Student: A phenylalanine on a helix of flagellar assembly protein H, from Eubacteriales, lies among side chains from both helices of a 69-residue minibinder.

The target, possibly one domain of the protein, is: MVLEGFDQEAYEKAMKKEGYEDGYQDGKKEEQERGICGLIHSLKEFDIPKGQILQKLQDTYELTEEEARGCIEKYW

The starting binder is: STPRERREVIKDLLRPEAAPLIRKLVRLVSQLKAARRNGESDAVVQSLEQQPRDTIAAIFNVQDQIAGA

Computed backbone of the complex, before any changes:
């Protein structure tokens, strides 16, 4: 029916880049950002050294060292 | 499987446990800050200070299990 005129790969790429995937990833990023912020503030309140916080962010959220440092800078 | 691959599988299995602990930690710290603002007794504040410490230890213990694999 629509098989010959339909490019499945192009459709899937468009869906991922156009907004459906972006909307899902935006919600997930917002949830993760709240968790990161809360973790940083709570550990800071209890005088956990930045180095330990840095390591915990990397392990918990699969962040690179640079990304985890950015989060600390942003939310400290 | 390689040791690195085993660590990645274990991290995937343990990360869901960290999320509830982090939410608990944030809630407990909020309760502690409220108690400090309200002028609660030293005994109440000290008890509320211990609960976040225990939760932090649990959070680090989850990560230690990952590192120890």
């Amino acid at each position: 029916m629509v098989l010959e005129g339909f490019d499945q790969e192009a459709y899937e790429k468009a869906m991922k880049k156009e907004g459906y995937e972006d909307g899902y990833q935006d919600g997930k990023k917002e949830e993760q950002e709240r968790g990161i912020c809360g973790l940083i503030h709570s550990l800071k309140e209890f005088d956990i050294p930045k180095g330990q916080i840095l390591q915990k962010l990397q392990d918990t959220y699969e962040l690179t060292e640079e990304e985890a440092r950015g989060c600390i800078e942003k939310y400290w | 499987s390689t040791p690195r691959e085993r660590r990645e599988v274990i991290k995937d299995l343990l990360r869901p446990e960290a999320a509830p602990l982090i939410r608990k930690l944030v809630r407990l710290v909020s309760q502690l800050k409220a108690a400090r603002r309200n002028g609660e007794s030293d005994a109440v504040v000290q008890s509320l200070e211990q609960q976040p410490r225990d939760t932090i230890a649990a959070i680090f213990n989850v990560q230690d299990q990952i590192a120890g694999a």

How do they meet?

Tutor: That residue is the target's Phe46. The binder also covers the target's Leu39, Ser42 and Leu43, and forms salt bridges with its Glu45 and Glu62. All structures and binding outcomes here are computed predictions, not measurements.

Student: Binder Leu32 rests on target Phe46. How's predicted binding affected by the swap Leu32 to Ala?

Tutor: It isn't, really, so the starting design stays. Ala32 has no steady target contact, and binder Arg36 loses its salt bridge while binder Lys11 gains one with target Asp59. The leucine seems dispensable.

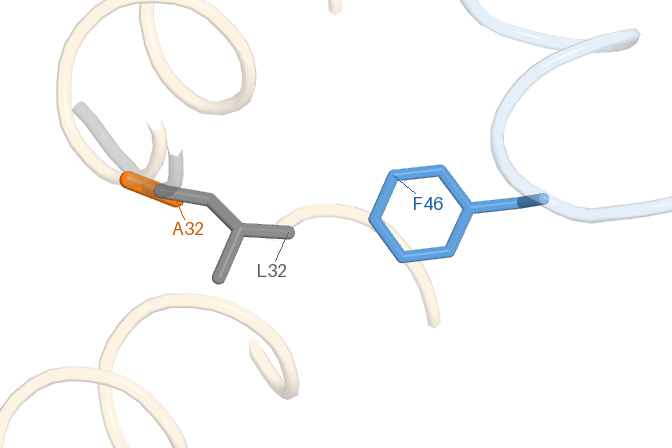
Leu32 to Ala beside target Phe46, with the old side chain gray, the new one orange and the target blue. Here and below, any dashes link polar atoms that lie close in one sampled model; the text goes by what most predictions agree on, which may be fewer bonds.

Student: Binder Leu25 touches target Ser42. Is the Leu25 to Phe candidate predicted to be the better binder?

Tutor: No, predicted worse. The ring reaches target Leu39, Ser42, Leu43 and Phe46, but the binder shifts and its Ile56 leaves target Leu43. The extra bulk probably disrupts the existing fit.

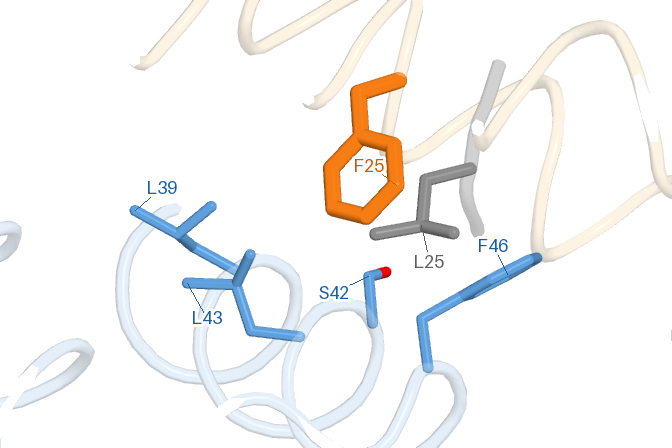
Leu25 to Phe, with target Leu39, Ser42, Leu43 and Phe46.

Student: Binder Pro52 and Arg53 lie against target Phe46, while binder Gln63 touches target Lys56 and Asp59 and hydrogen-bonds to Thr60. True or false: Pro52 to Tyr, Arg53 to Tyr and Gln63 to Arg together weaken predicted binding.

Tutor: True, by a lot. No reliable bound arrangement emerges. Two new rings might crowd the phenylalanine, but no single swap can be blamed.

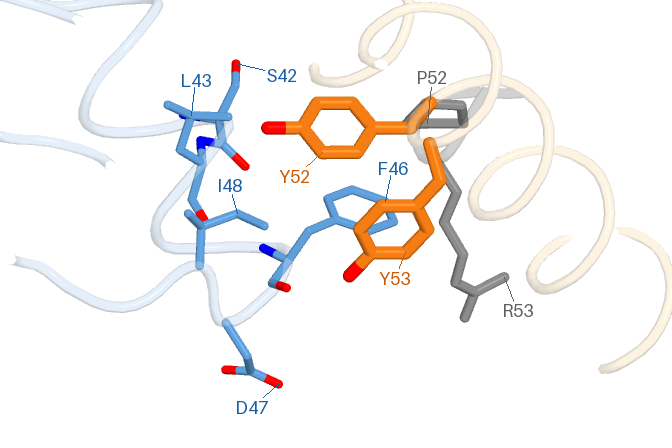
Pro52 to Tyr and Arg53 to Tyr, overlaid on the earlier pose near target Leu43 and Phe46.

Student: Binder Val29 sits against target Ser42 and Phe46. After Val29 to Gly, how well is the binder expected to bind?

Tutor: Probably far less well than before, and its placement becomes uncertain. Glycine removes the packing side chain and favors helices poorly, and either could matter.

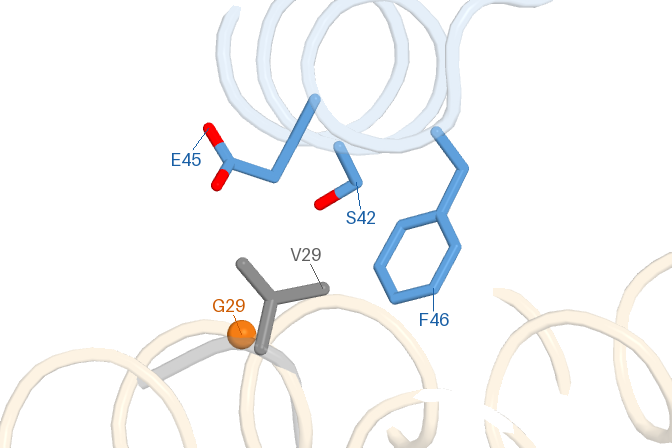
Val29 to Gly, overlaid on the earlier pose near target Ser42, Glu45 and Phe46.

Student: Binder Arg15 pairs with target Glu62 and hydrogen-bonds to Asp59's backbone. Binder Phe60 touches target Leu43, Gln52 and Lys56, and binder Gln63 bonds to target Thr60. Does combining Arg15 to His, Phe60 to Tyr and Gln63 to Tyr leave predicted binding unchanged?

Tutor: No, it goes down, with no trustworthy pose to inspect. Histidine lacks arginine's reach and dependable charge, which is one possible cause among several.

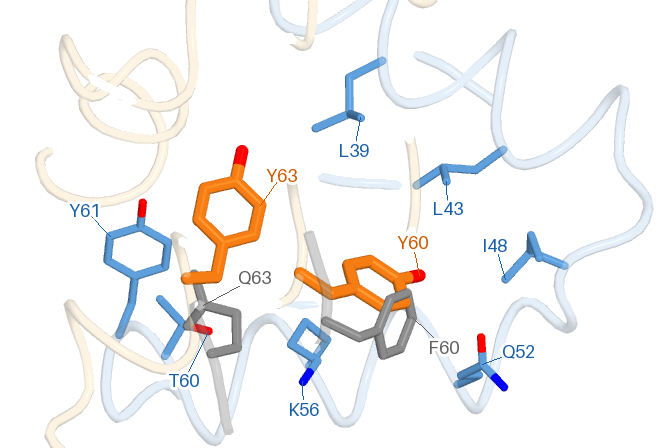
Phe60 to Tyr and Gln63 to Tyr, with target Leu43, Lys56 and Thr60.

Student: Binder Ile56 nestles against target Leu43 and Phe46. Would adopting Ile56 to Leu improve our hit?

Tutor: No, it's a predicted setback. Leucine touches the same residues, so the contacts don't explain it. Isoleucine's branching may simply fit better.

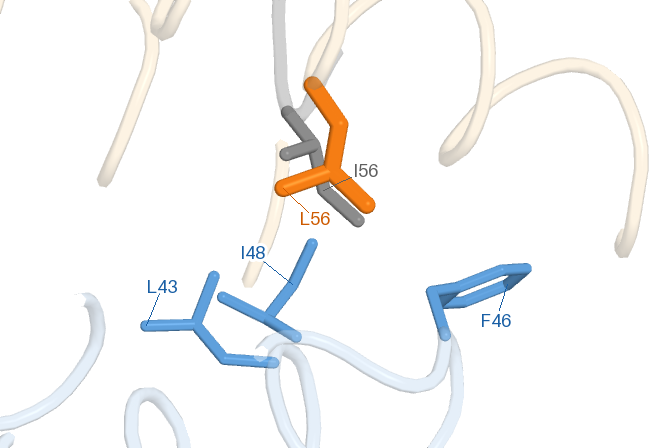
Ile56 to Leu, with target Leu43, Phe46 and Ile48.

Student: Binder Leu13 makes no lasting target contact. How's predicted binding affected by Leu13 to Arg?

Tutor: Positively, making this the best design so far. Arg13 has no steady contact either, so the effect looks indirect. Binder Ile22 now reaches target Gly35, binder Lys33 forms a salt bridge with target Glu45, and binder Phe60 trades target Gln52 for Ile48, although binder Ile59 leaves target Lys56.

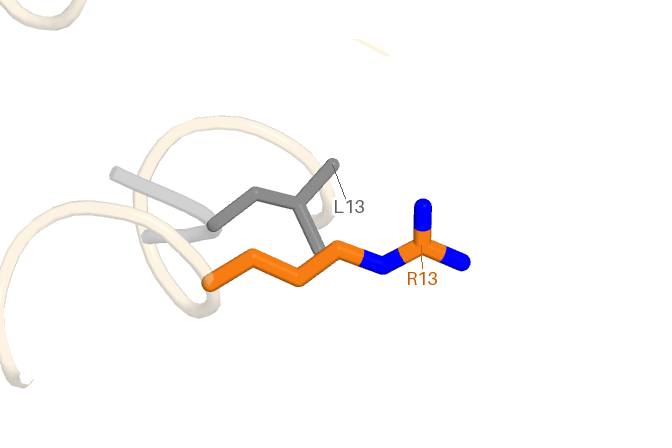
Leu13 to Arg, with no target residue near enough to draw.

Student: Binder Arg53 touches target Phe46, binder Gln63 meets target Lys56 and Thr60, and binder Ile66 grazes target Asp59. Is a candidate with Arg53 to Tyr, Gln63 to Ala and Ile66 to Asn predicted to bind better?

Tutor: No, predicted worse. Tyr53 keeps its contact, Ala63 loses the hydrogen bond, and Asn66 has no steady partner. The pose shifts, and binder Arg15 bridges to target Asp59 instead of Glu62. Disturbed polar contacts may be responsible.

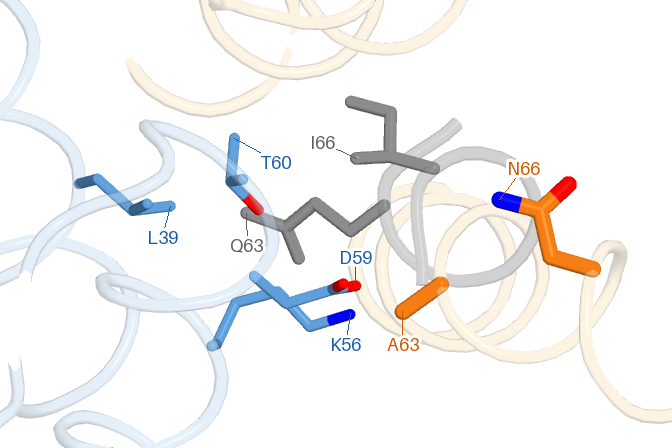
Gln63 to Ala and Ile66 to Asn, with target Lys56, Asp59 and Thr60.

Student: Binder Glu49 brushes target Phe46, binder Ile56 meets target Leu43 and Phe46, and binder Phe60 covers target Leu43, Ile48 and Lys56. True or false: Glu49 to Ile, Ile56 to Leu and Phe60 to Glu together loosen predicted binding.

Tutor: True, greatly, and no dependable pose remains. Putting a charge against nonpolar residues is probably costly, though the leucine swap is also unfavorable by itself.

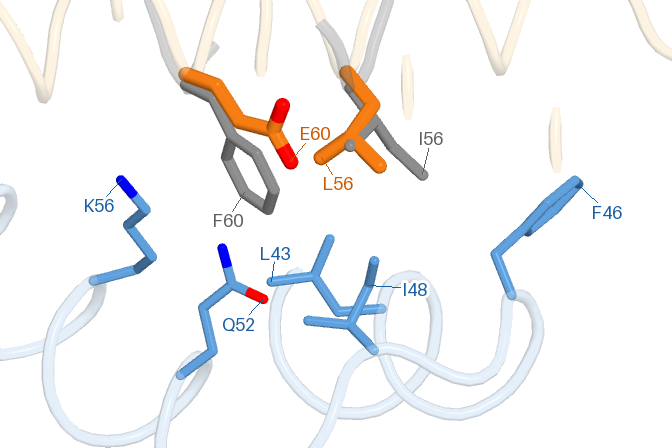
Ile56 to Leu and Phe60 to Glu, overlaid on the earlier pose near target Leu43, Phe46 and Ile48.

Student: Binder Pro52 lies against target Phe46. After Pro52 to Glu alone, what binding is expected?

Tutor: Probably much weaker than before, with the binder's position unresolved. A longer, charged side chain likely suits this spot beside the ring poorly, since shedding its water is expensive.

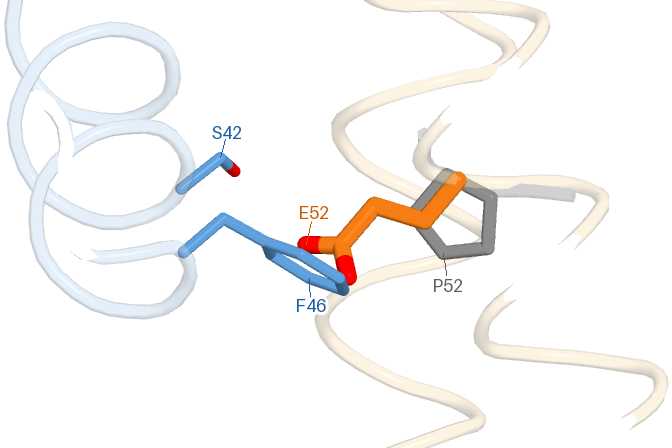
Pro52 to Glu, overlaid on the earlier pose near target Ser42 and Phe46.

Student: Binder Val26 sits over target Gly38. Does Val26 to Thr leave predicted binding unchanged?

Tutor: No, it goes up, and Thr26 joins Arg13 in the best design so far. It only brushes target Gly38, Leu39 and Ser42. Threonine keeps valine's shape with a hydroxyl replacing a methyl, but the contacts don't explain the gain.

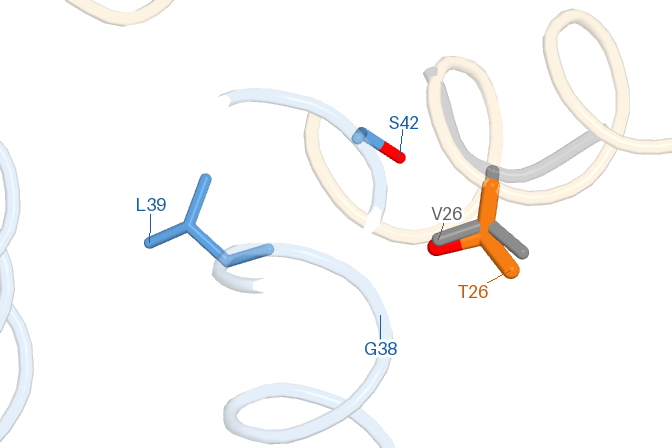
Val26 to Thr, with target Gly38, Leu39 and Ser42.

Student: Back at the binder proline touching target Phe46, would adopting Pro52 to Ser improve our hit?

Tutor: No, it's predicted to be a lateral change, so proline stays. Serine touches the same ring, suggesting that another compact residue can serve here.

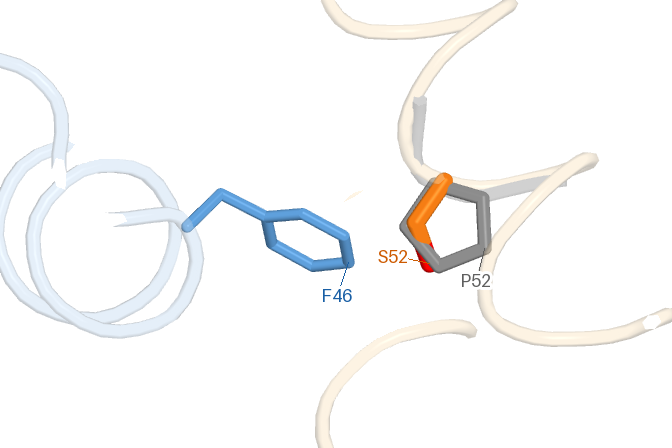
Pro52 to Ser, with target Phe46.

Student: Binder Leu32 still rests on target Phe46. How's predicted binding affected by Leu32 to Phe?

Tutor: Hardly at all, so leucine stays. Phe32 keeps the contact and binder Glu49 joins it, while binder Lys33 loses its salt bridge. With alanine also tolerated, size seems to matter little here.

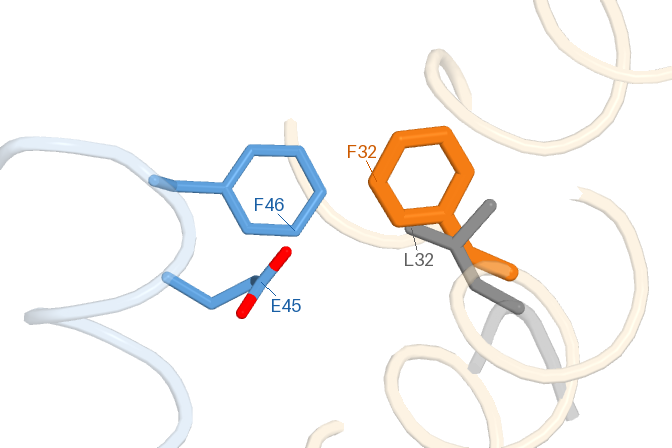
Leu32 to Phe, with target Glu45 and Phe46.

Student: Binder Arg15 and Lys33 pair with target Glu62 and Glu45 respectively, and binder Ile22 touches target Gly35 and Leu39. Is a candidate with Arg15 to Leu, Ile22 to Val and Lys33 to Arg predicted to bind better?

Tutor: No, predicted far worse. Arg33 keeps its salt bridge, but Leu15 cannot form one, and Val22 no longer reaches the glycine. Binder Arg23 also loses its bridge to target Glu31, and binder Phe60 leaves target Leu43. These losses may add up.

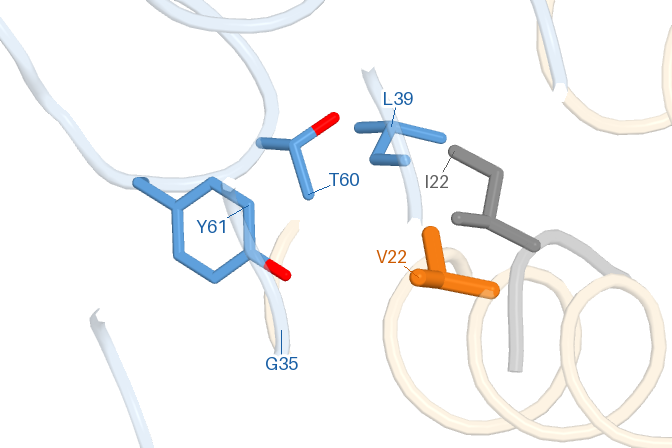
Ile22 to Val, with target Gly35, Leu39, Thr60 and Tyr61.

Student: Binder Pro16 and Ser47 lack steady target contacts, while binder Pro52 meets target Phe46. True or false: with Pro16 to Gly, Ser47 to Asp and Pro52 to Ser, modelled binding is weaker than for the best design so far.

Tutor: False; it's predicted to be tighter, and all three carry forward. Gly16 and Asp47 still lack partners, and Ser52 stays on the ring. Binder Arg15 now lies against target Thr60 and hydrogen-bonds to the backbone of target Asp59 and Thr60. Removing the neighboring proline might let it settle there, but that swap isn't tested alone.

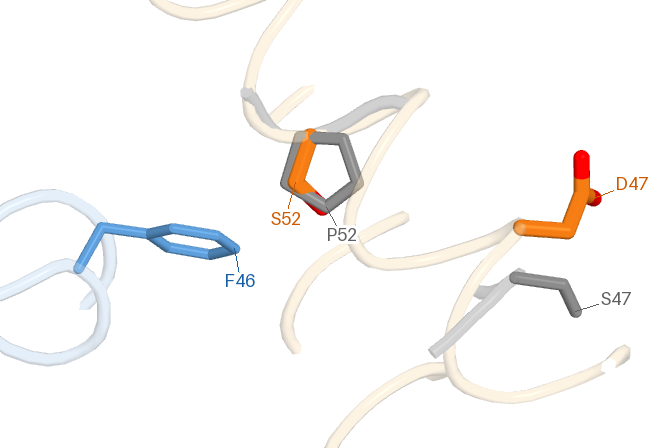
Pro52 to Ser and Ser47 to Asp, with target Phe46.

Student: Binder Ala18 grazes target Thr60. Binder Ser52 and Ile56 touch target Phe46, the isoleucine also meeting target Leu43. After Ala18 to His, Ser52 to Ala and Ile56 to Val, how well is it expected to bind?

Tutor: Probably far less well. His18 only skims target Thr60 and Tyr61. Ala52 stays on the ring, but Val56 loses it, and binder Arg15 loses some contacts. Shortening the isoleucine plausibly contributes, though the effects can't be separated.

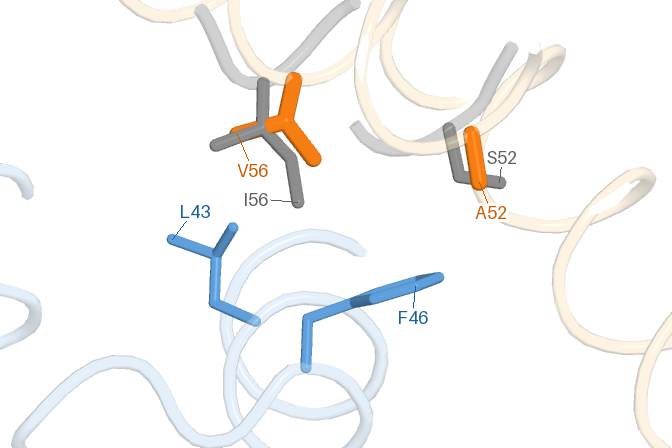
Ile56 to Val and Ser52 to Ala, with target Leu43 and Phe46.

Student: Binder Ile22 spans target Gly35 and Leu39. Does Ile22 to Leu leave predicted binding unchanged?

Tutor: No, it falls sharply. Leu22 keeps only target Leu39, binder Arg23 loses its bridge to target Glu31, and binder Arg15 loses part of its hold. Valine also misses the glycine, so both isoleucine's length and its branching seem to matter.

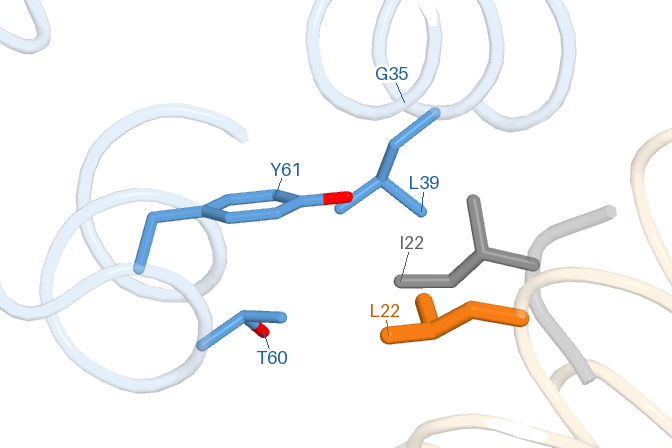
Ile22 to Leu, with target Gly35, Leu39, Thr60 and Tyr61.

Student: Binder Glu8 sits near the like-charged target Glu62, binder Ile22 on target Gly35 and Leu39, and binder Leu25 on target Ser42. Would Glu8 to Ile, Ile22 to Ser and Leu25 to Lys together improve our hit?

Tutor: No, it's a large predicted setback, with no convincing placement. Losing nonpolar packing probably outweighs any relief from charge repulsion.

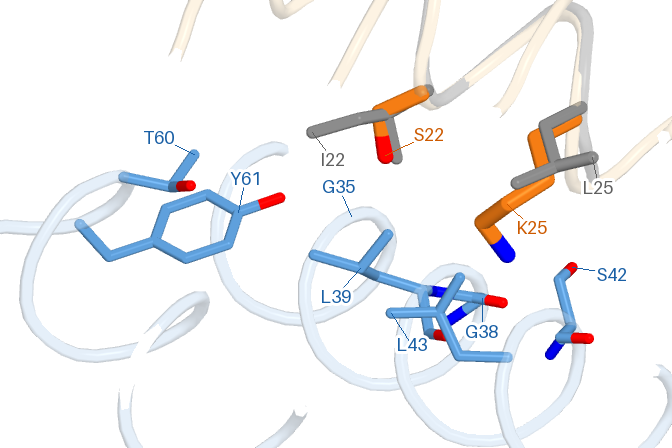
Leu25 to Lys and Ile22 to Ser, overlaid on the earlier pose near target Gly35, Leu39 and Ser42.

Student: Which design is best overall?

Tutor: The one carrying Leu13 to Arg, Pro16 to Gly, Val26 to Thr, Ser47 to Asp and Pro52 to Ser. It is predicted to bind far better than the start, with a confidently modelled interface.

Its sequence is: STPRERREVIKDRLRGEAAPLIRKLTRLVSQLKAARRNGESDAVVQDLEQQSRDTIAAIFNVQDQIAGA

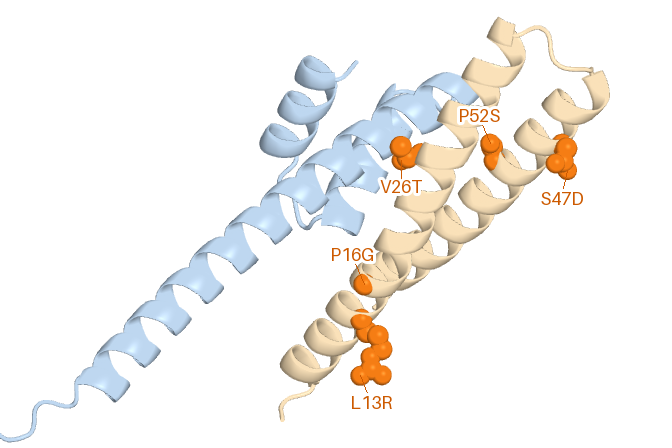
The final complex, with the target pale blue, the binder pale orange and side chains that differ from the start as orange spheres.

Student: So what does this target want from a binder?

Tutor: The predictions favor closely fitted nonpolar side chains: binder Ile22 on target Gly35 and Leu39, binder Val29 and Ile56 around target Phe46, and binder Leu25 on target Ser42. Binder position 26 prefers threonine to valine, position 52 accepts proline or serine, and position 32 is tolerant.

They also appear to favor binder Phe60 on target Leu43 and Ile48, binder Arg15 at target Glu62 and the nearby backbone, and binder Gln63 bonding to target Thr60, though these change only in combined swaps. Positive binder side chains also meet target Glu31 and Glu45, and positions without direct contact, such as 13, can help.

The things to avoid are leucine at binder position 22 or 56, phenylalanine at 25, glycine at 29, glutamate at 52, and probably any new charge in the nonpolar patch.